Side-chain swaps in a minibinder against a DjlA domain protein

The target is a bacterial co-chaperone DjlA N-terminal domain-containing protein.

Target sequence: MTDIQFSTDDEIDNAIRAVLCAAFCAEDAEELRRVVRLRLPSAPTPVQIVDAVCAELRWRGRLEFEEQRRLQAAQVLAAFFDLPTSEREAISLMGAV

Starting minibinder: SRALAEVENFVDFILSQVKPDSSPRKIDAAIFFTQQRVEYYRGDEEARRLAEELLERLRRLRQ

Computed backbone of the complex, before any changes:
Amino acid sequence: MTDIQFSTDDEIDNAIRAVLCAAFCAEDAEELRRVVRLRLPSAPTPVQIVDAVCAELRWRGRLEFEEQRRLQAAQVLAAFFDLPTSEREAISLMGAV
Amino acid sequence: SRALAEVENFVDFILSQVKPDSSPRKIDAAIFFTQQRVEYYRGDEEARRLAEELLERLRRLRQ
């Protein structure tokens, strides 16, 4: 299985925005994007991006319906970033760290 | 309002990803997610109207 990595700042920023704006309905999306970026390595995978968003929202006490939101994040990322099926499944699993 | 800010962020994101020359699949995906937003904000006229305006624009691109 080949994992997709986001390598440019624009790609990473857009992936975070996609997860926040489309899957989590976050009103402070740009502030959250900047903070979430600090949780990520230099070339994050889609699973790492979703995990970082969930971790930040959980820390702030704003994470609800996590299983459903992870599934929606997978669908959003697949639609706009061409994720393989295995990656969509990995994002939706709570065991992915 | 919170709902309006959420819809504004969503609109900005979709318009950053979808161009007139985007593939039909990408436009169809944007339509799908925008339809979900219209339903989600039925209780907030201003937010719902913004989502509906985006939906109409996306459907015109699909033609």

Every structure and binding effect described here is computed, and none has been measured.

1. Binder F10 rests on target A22, and binder F13 lies against target R17, A18, C21 and F80. What does F10L/F13Q, in the binder's first helix, do? Prediction: The variant is a much poorer predicted binder than the start, which remains the best design so far. It has no reliable placement on the target. Losing two aromatic rings probably removes important nonpolar packing, though the swaps cannot be judged separately here.

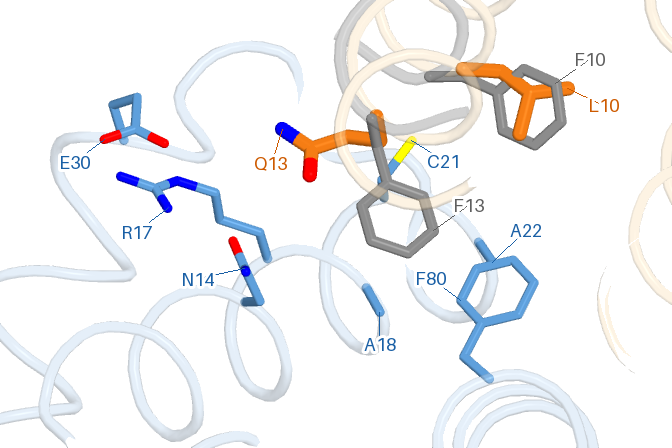
Binder F10L/F13Q near target R17, A18, C21, A22 and F80, with old side chains gray, new ones orange and target residues blue. Throughout, dashed lines are the polar contacts of just the one model drawn; only those that persist from model to model count as bonds in the text.

2. Target F80 is touched by both binder F13 and, from the second helix, binder K26. Can leucine serve in both places, as F13L/K26L? Prediction: Predicted binding is weaker, so the start is kept. The bound arrangement is uncertain. Leucine is hydrophobic but may not cover the surface a phenyl ring does, and the loss of lysine could also matter.

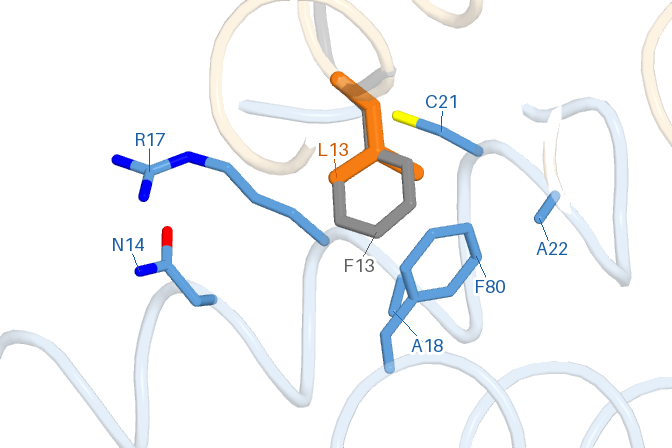
Binder F13L, laid onto the earlier design's pose, near target R17, A18, C21 and F80.

3. Binder E6 touches target C25 and E27, sharing the latter's negative charge, while binder F33 in the second helix covers target Q75, V76 and F80. How does E6M/F33Y fare? Prediction: It is inferior by the score and is set aside, with no dependable model of its contacts. Any relief from charge repulsion seems to be outweighed, perhaps by the cost of putting a tyrosine hydroxyl into a largely nonpolar patch.

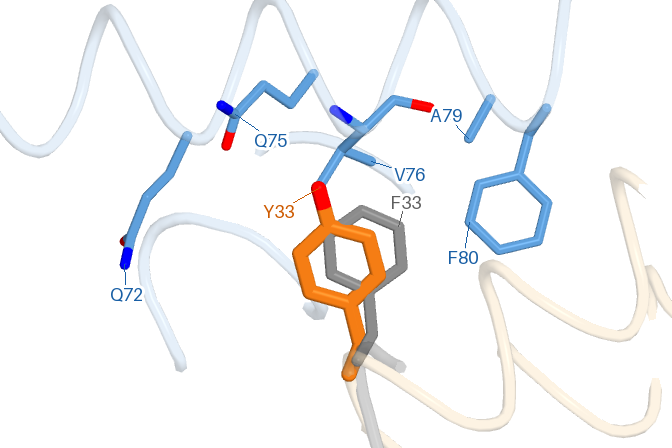
Binder F33Y beside target Q75, V76, A79 and F80.

4. In the second helix, binder R37 hydrogen-bonds to the backbone of target C21. What follows from R37Q? Prediction: This is a better predicted binder and becomes the best design so far. Q37 gives up the bond and only grazes target C25, while binder N9 gains contact with target A29. A smaller, neutral side chain may let the neighboring interface settle more comfortably.

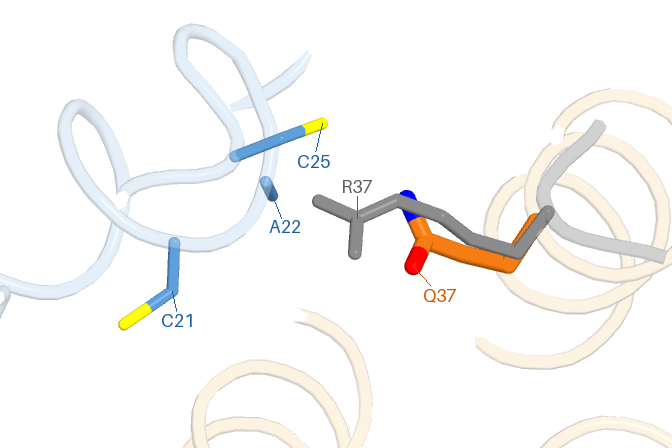
Binder R37Q with target C21, A22 and C25.

5. One helical turn along, binder Y40 makes only glancing contact with target R69. What happens with Y40R? Prediction: Predicted binding is much stronger, and Y40R joins R37Q in the best design so far. R40 lies against target C25, although it is also near the positive charge of target R69. Arginine's long reach plausibly supplies packing worth more than that repulsion costs.

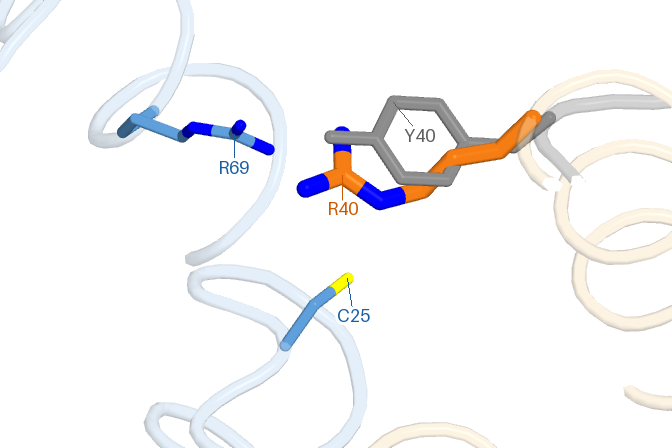
Binder Y40R with target C25 and R69.

6. Next door, binder Y41 just brushes target C25. Does removing its hydroxyl through Y41F matter? Prediction: The variant is far inferior by the score, so tyrosine stays. F41 has no lasting contact with the target. Losing so faint a contact does not explain so large an effect.

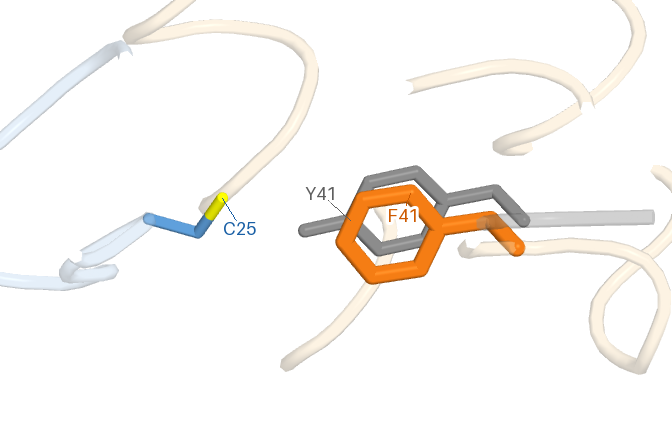
Binder Y41F with target C25.

7. Binder E6 sits against C25 and E27 in a target loop. Binder N9 hydrogen-bonds to that loop's backbone at A26 and E27 and touches target A29. What comes of E6K/N9M? Prediction: Predicted binding weakens, and neither swap is kept. K6 still touches target C25 and E27, and M9 touches target E27 and A29 without the backbone bonds. Binder S16 gains a hydrogen bond to target R17, while binder A5 loses contact with target E27. The missing asparagine bonds may outweigh the more suitable charge at position 6.

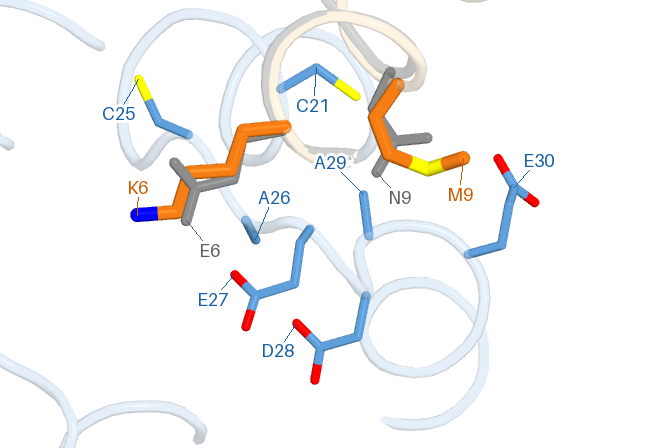
Binder E6K/N9M beside target C25, A26, E27 and A29.

8. In the second helix, binder A29 skims target A79, and binder R40 leans on target C25. Where does A29S/R40E leave the design? Prediction: It is a poorer predicted binder and is dropped. S29 skims target A79 as before, but E40 holds no steady contact, despite a charge opposite to that of target R69. Lost packing at target C25 is the likelier cause, though serine may contribute.

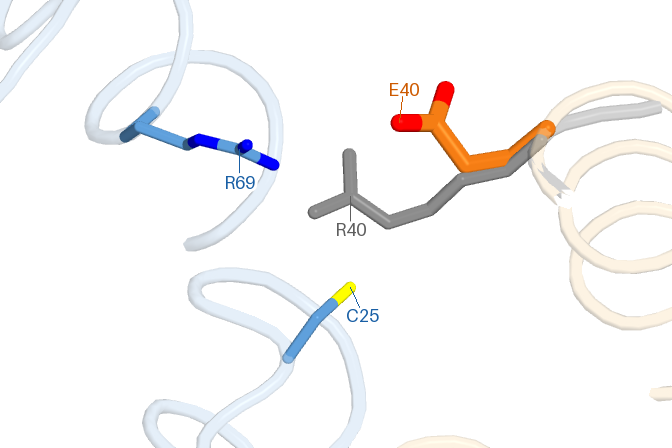
Binder R40E with target C25 and R69.

9. Binder I14 in the first helix presses on target F80, while binder Q37 lightly meets target C25. What if one shrinks and the other grows, in I14A/Q37Y? Prediction: Predicted binding is much weaker, so both swaps are discarded. A14 loses its hold on the target, while Y37 bonds to the backbone of target C21 and rests on target C25. Binder Q17 and A29 gain contact with target N14 and A79 respectively, but binder F33 loses target A79. Thinner packing around target F80, renewed bulk at binder position 37, or both could be responsible.

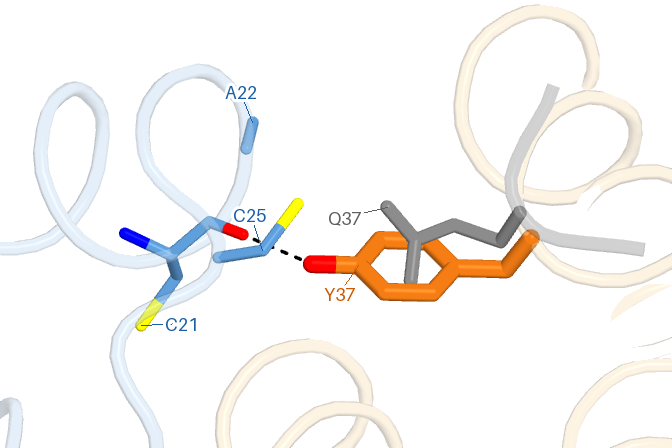
Binder Q37Y with target C21, A22 and C25.

10. Binder N9 bonds to the target loop's backbone, and binder F13 spans target R17, A18, C21 and F80. How does N9M/F13A compare with the best design so far? Prediction: By the score it is far inferior, and it goes no further. No trustworthy bound arrangement emerges. Methionine lacks the bonding amide and alanine lacks the ring, so two neighboring anchors probably disappear together.

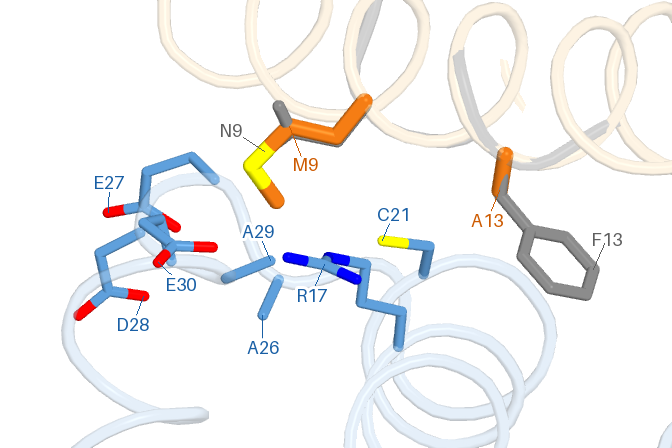
Binder N9M/F13A, laid onto the earlier design's pose, near target R17, C21, A26, E27 and A29.

11. Binder R40 touches target C25 while sitting near the like charge of target R69. What does an uncharged, flexible chain do here, in R40M? Prediction: It makes a much poorer predicted binder, and arginine is retained. The variant cannot be placed with confidence. This single swap suggests that a nonpolar chain is not enough, and that arginine's extra length or charged tip matters.

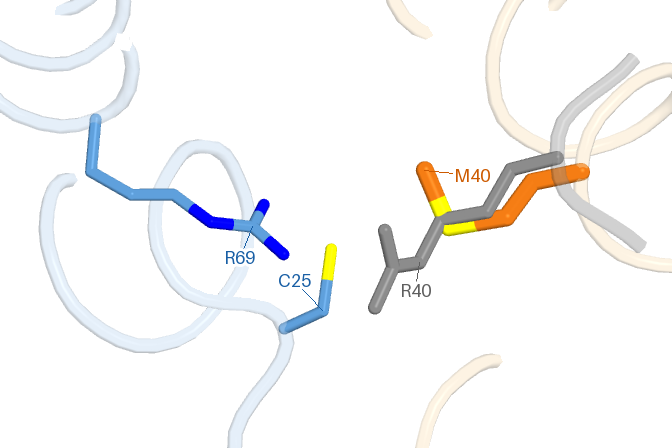
Binder R40M with target C25 and R69.

12. Near the start of the first helix, binder R2 lies against target E27 and forms a salt bridge with it, while binder R40 meets target C25. What is the effect of R2F/R40Q? Prediction: Predicted binding is far weaker, so both arginines stay. The new contacts are too uncertain to describe. Phenylalanine cannot form the salt bridge, and glutamine may be too short to stand in for R40.

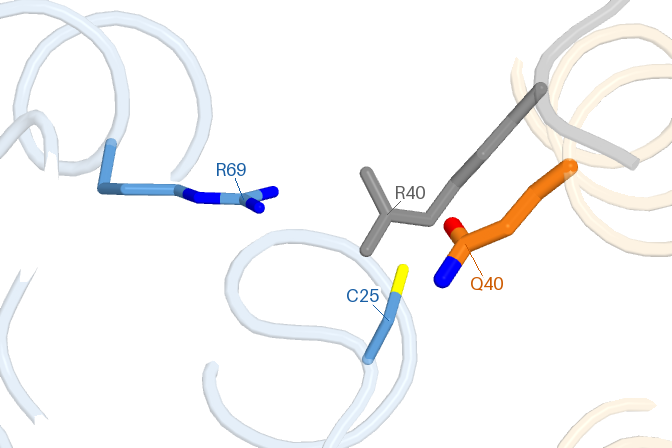
Binder R40Q with target C25 and R69.

13. Binder F10 covers the small side chain of target A22. Can methionine fill that role, as F10M? Prediction: The swap gives a much poorer predicted binder and is not adopted. The complex has no dependable geometry. A broad, rigid ring may suit this surface, or brace the binder's own helices, in a way that a flexible chain cannot.

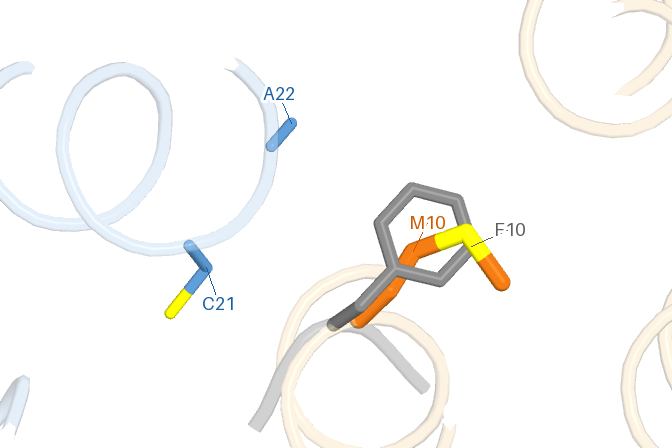
Binder F10M beside target C21 and A22.

14. Binder N9 reaches from within the first helix to bond with the backbone of target A26 and E27. What does N9P bring? Prediction: The result is far inferior by the score, and asparagine remains. P9 only brushes target C21, A26 and E27. Target E27 also loses its salt bridge with binder R2 and its contact with binder A5. Proline cannot donate hydrogen bonds and probably distorts the helix, which would account for those wider losses.

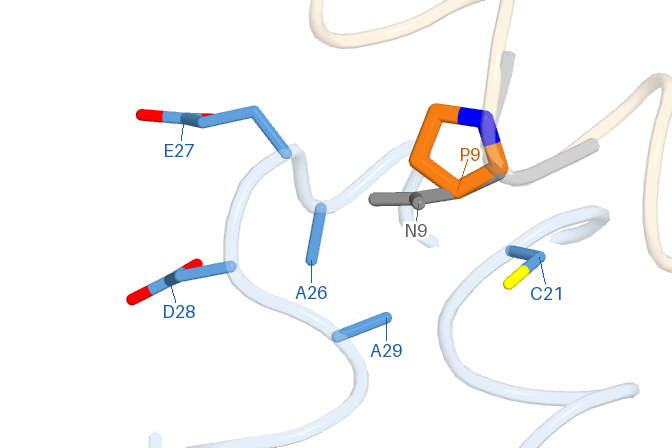
Binder N9P near target C21, A26, E27 and A29.

15. Binder R2 pairs with the negative charge of target E27, while binder E6 brings a like charge close to it and also touches target C25. How does making both neutral, with R2T/E6N, turn out? Prediction: Predicted binding is much weaker, and the pair is left behind. Both new residues touch target E27, and N6 bonds to the backbone of target C25 and E27. However, the salt bridge is gone, and binder F33 loses target A79. The added hydrogen bonds apparently fail to repay those losses.

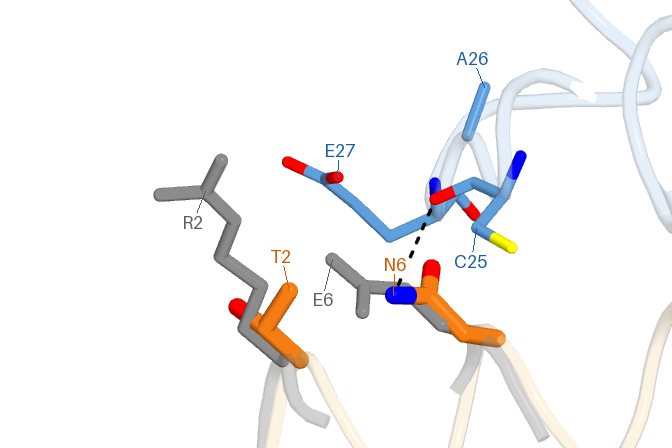
Binder R2T/E6N beside target C25, A26 and E27.

16. In the second helix, binder K26 rests on target F80, which binder A30 only grazes. What results from K26R/A30G? Prediction: The variant is superior by the score, and both swaps join R37Q/Y40R in the best design so far. R26 keeps the packing and adds a hydrogen bond to the backbone of target F80. G30 still grazes that residue, and binder A29 now lies against it. The new bond may help and glycine may allow a closer fit, but their contributions cannot be separated.

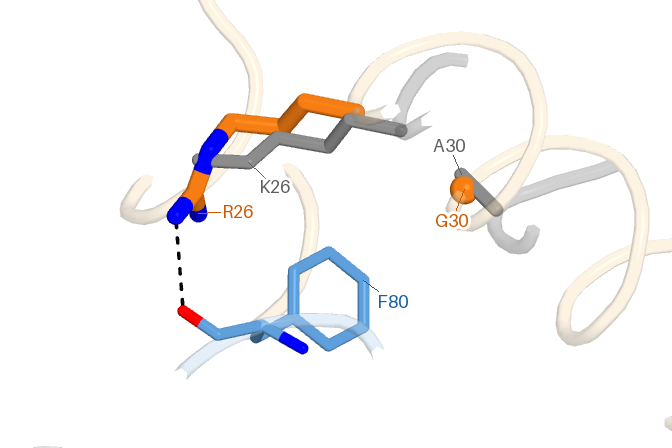
Binder K26R/A30G with target F80.

17. Binder E8, in the first helix, has no persistent contact with the target. Does reversing its charge through E8R change anything? Prediction: Predicted binding is essentially unchanged, and the swap is not carried forward. R8 finds no regular partner on the target either, which is probably why both charges are tolerated.

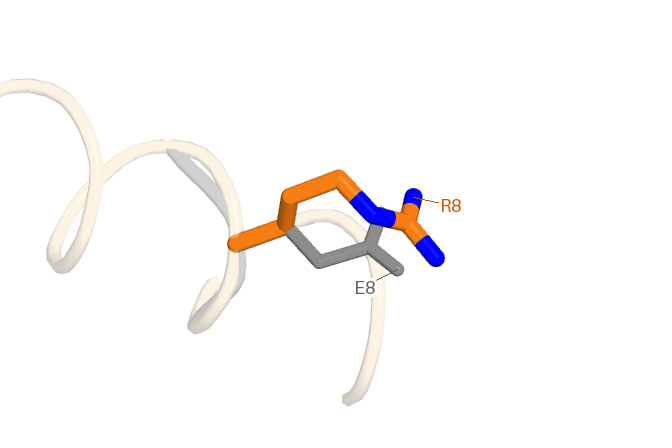
Binder E8R, with no target residue near enough to be drawn.

18. Binder N9 bonds to the backbone of target A26 and E27, and binder V18, in the loop between the helices, lightly touches target F80. What does threonine at both sites, N9T/V18T, do? Prediction: This is a much poorer predicted binder, so the best design so far stands. T9 rests on target C21 without the loop bonds, and T18 makes no steady contact. Binder R2 and E6 stop packing against target E27, and binder Q36 loses its hydrogen bond to target Q72. Threonine may be too short to secure the target loop, although V18T could share the blame.

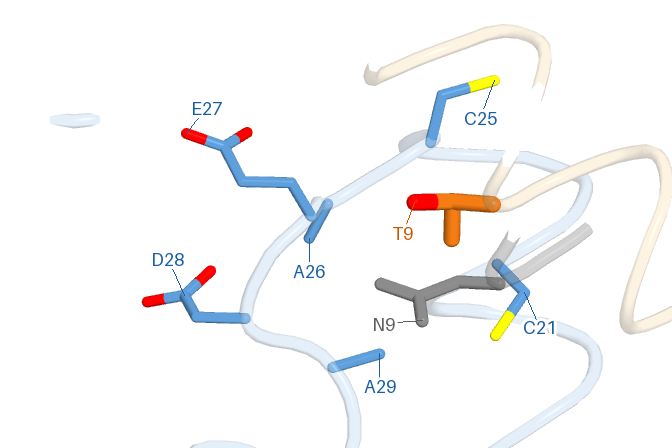
Binder N9T near target C21, A26, E27 and A29.

19. Binder F13 now nestles among target R17, A18, C21, A22 and F80. How does the larger ring of F13W fare? Prediction: Predicted binding is far weaker, and phenylalanine is kept. W13 retains those partners, reaches target V76 and hydrogen-bonds to target N14, as does binder Q17. Binder I14, however, loses target F80. The extra bulk may disturb neighboring packing, but the contacts alone do not explain the size of the drop.

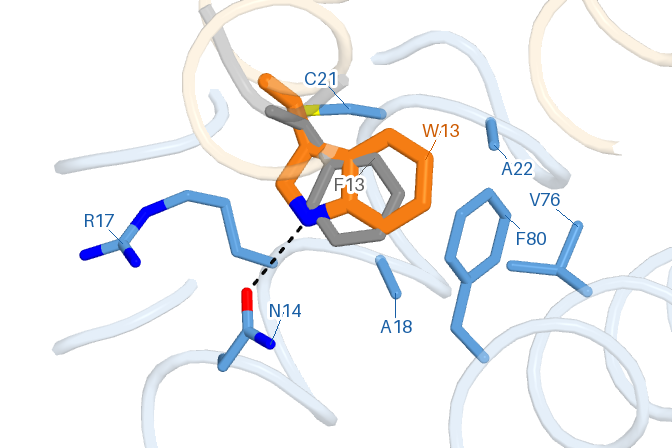
Binder F13W among target N14, R17, A18, C21, A22, V76 and F80.

The best design overall carries K26R/A30G/R37Q/Y40R. It is a much better predicted binder than the start, and its interface is modelled with confidence.

Final sequence: SRALAEVENFVDFILSQVKPDSSPRRIDAGIFFTQQQVERYRGDEEARRLAEELLERLRRLRQ

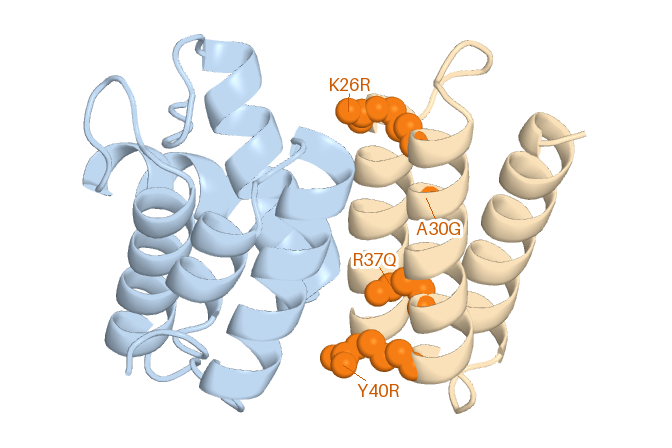
The whole final complex, with the target pale blue, the binder pale orange and side chains that differ from the start as orange spheres.

What does this target want from a binder? The predictions favor closely fitted nonpolar side chains over its helices. Binder F10 and F13 cover the area around target A22, binder F13, I14 and F33 gather around target F80, and binder F33 also spans target Q75, V76 and A79. Phenylalanine is favored over methionine at binder position 10 and over tryptophan at 13. Nearby, binder R26 and G30 are favored as a pair. Binder R25 adds a salt bridge to target D82 and binder Q36 bonds to target Q72, though neither position is varied.

At the target loop from C25 to E27, the predictions favor specific polar side chains on the binder: asparagine at 9 for backbone hydrogen bonds, arginine at 40 to reach target C25, and probably arginine at 2 for the salt bridge. They also prefer a modest, neutral glutamine at 37 and, for unclear reasons, tyrosine at 41.

The predictions argue against proline at binder position 9, resizing the central aromatic side chains, and replacing binder R40 merely to relieve a like-charge pairing. They favor preserving the fit around target F80 and E27 over adding hydrogen bonds at its expense.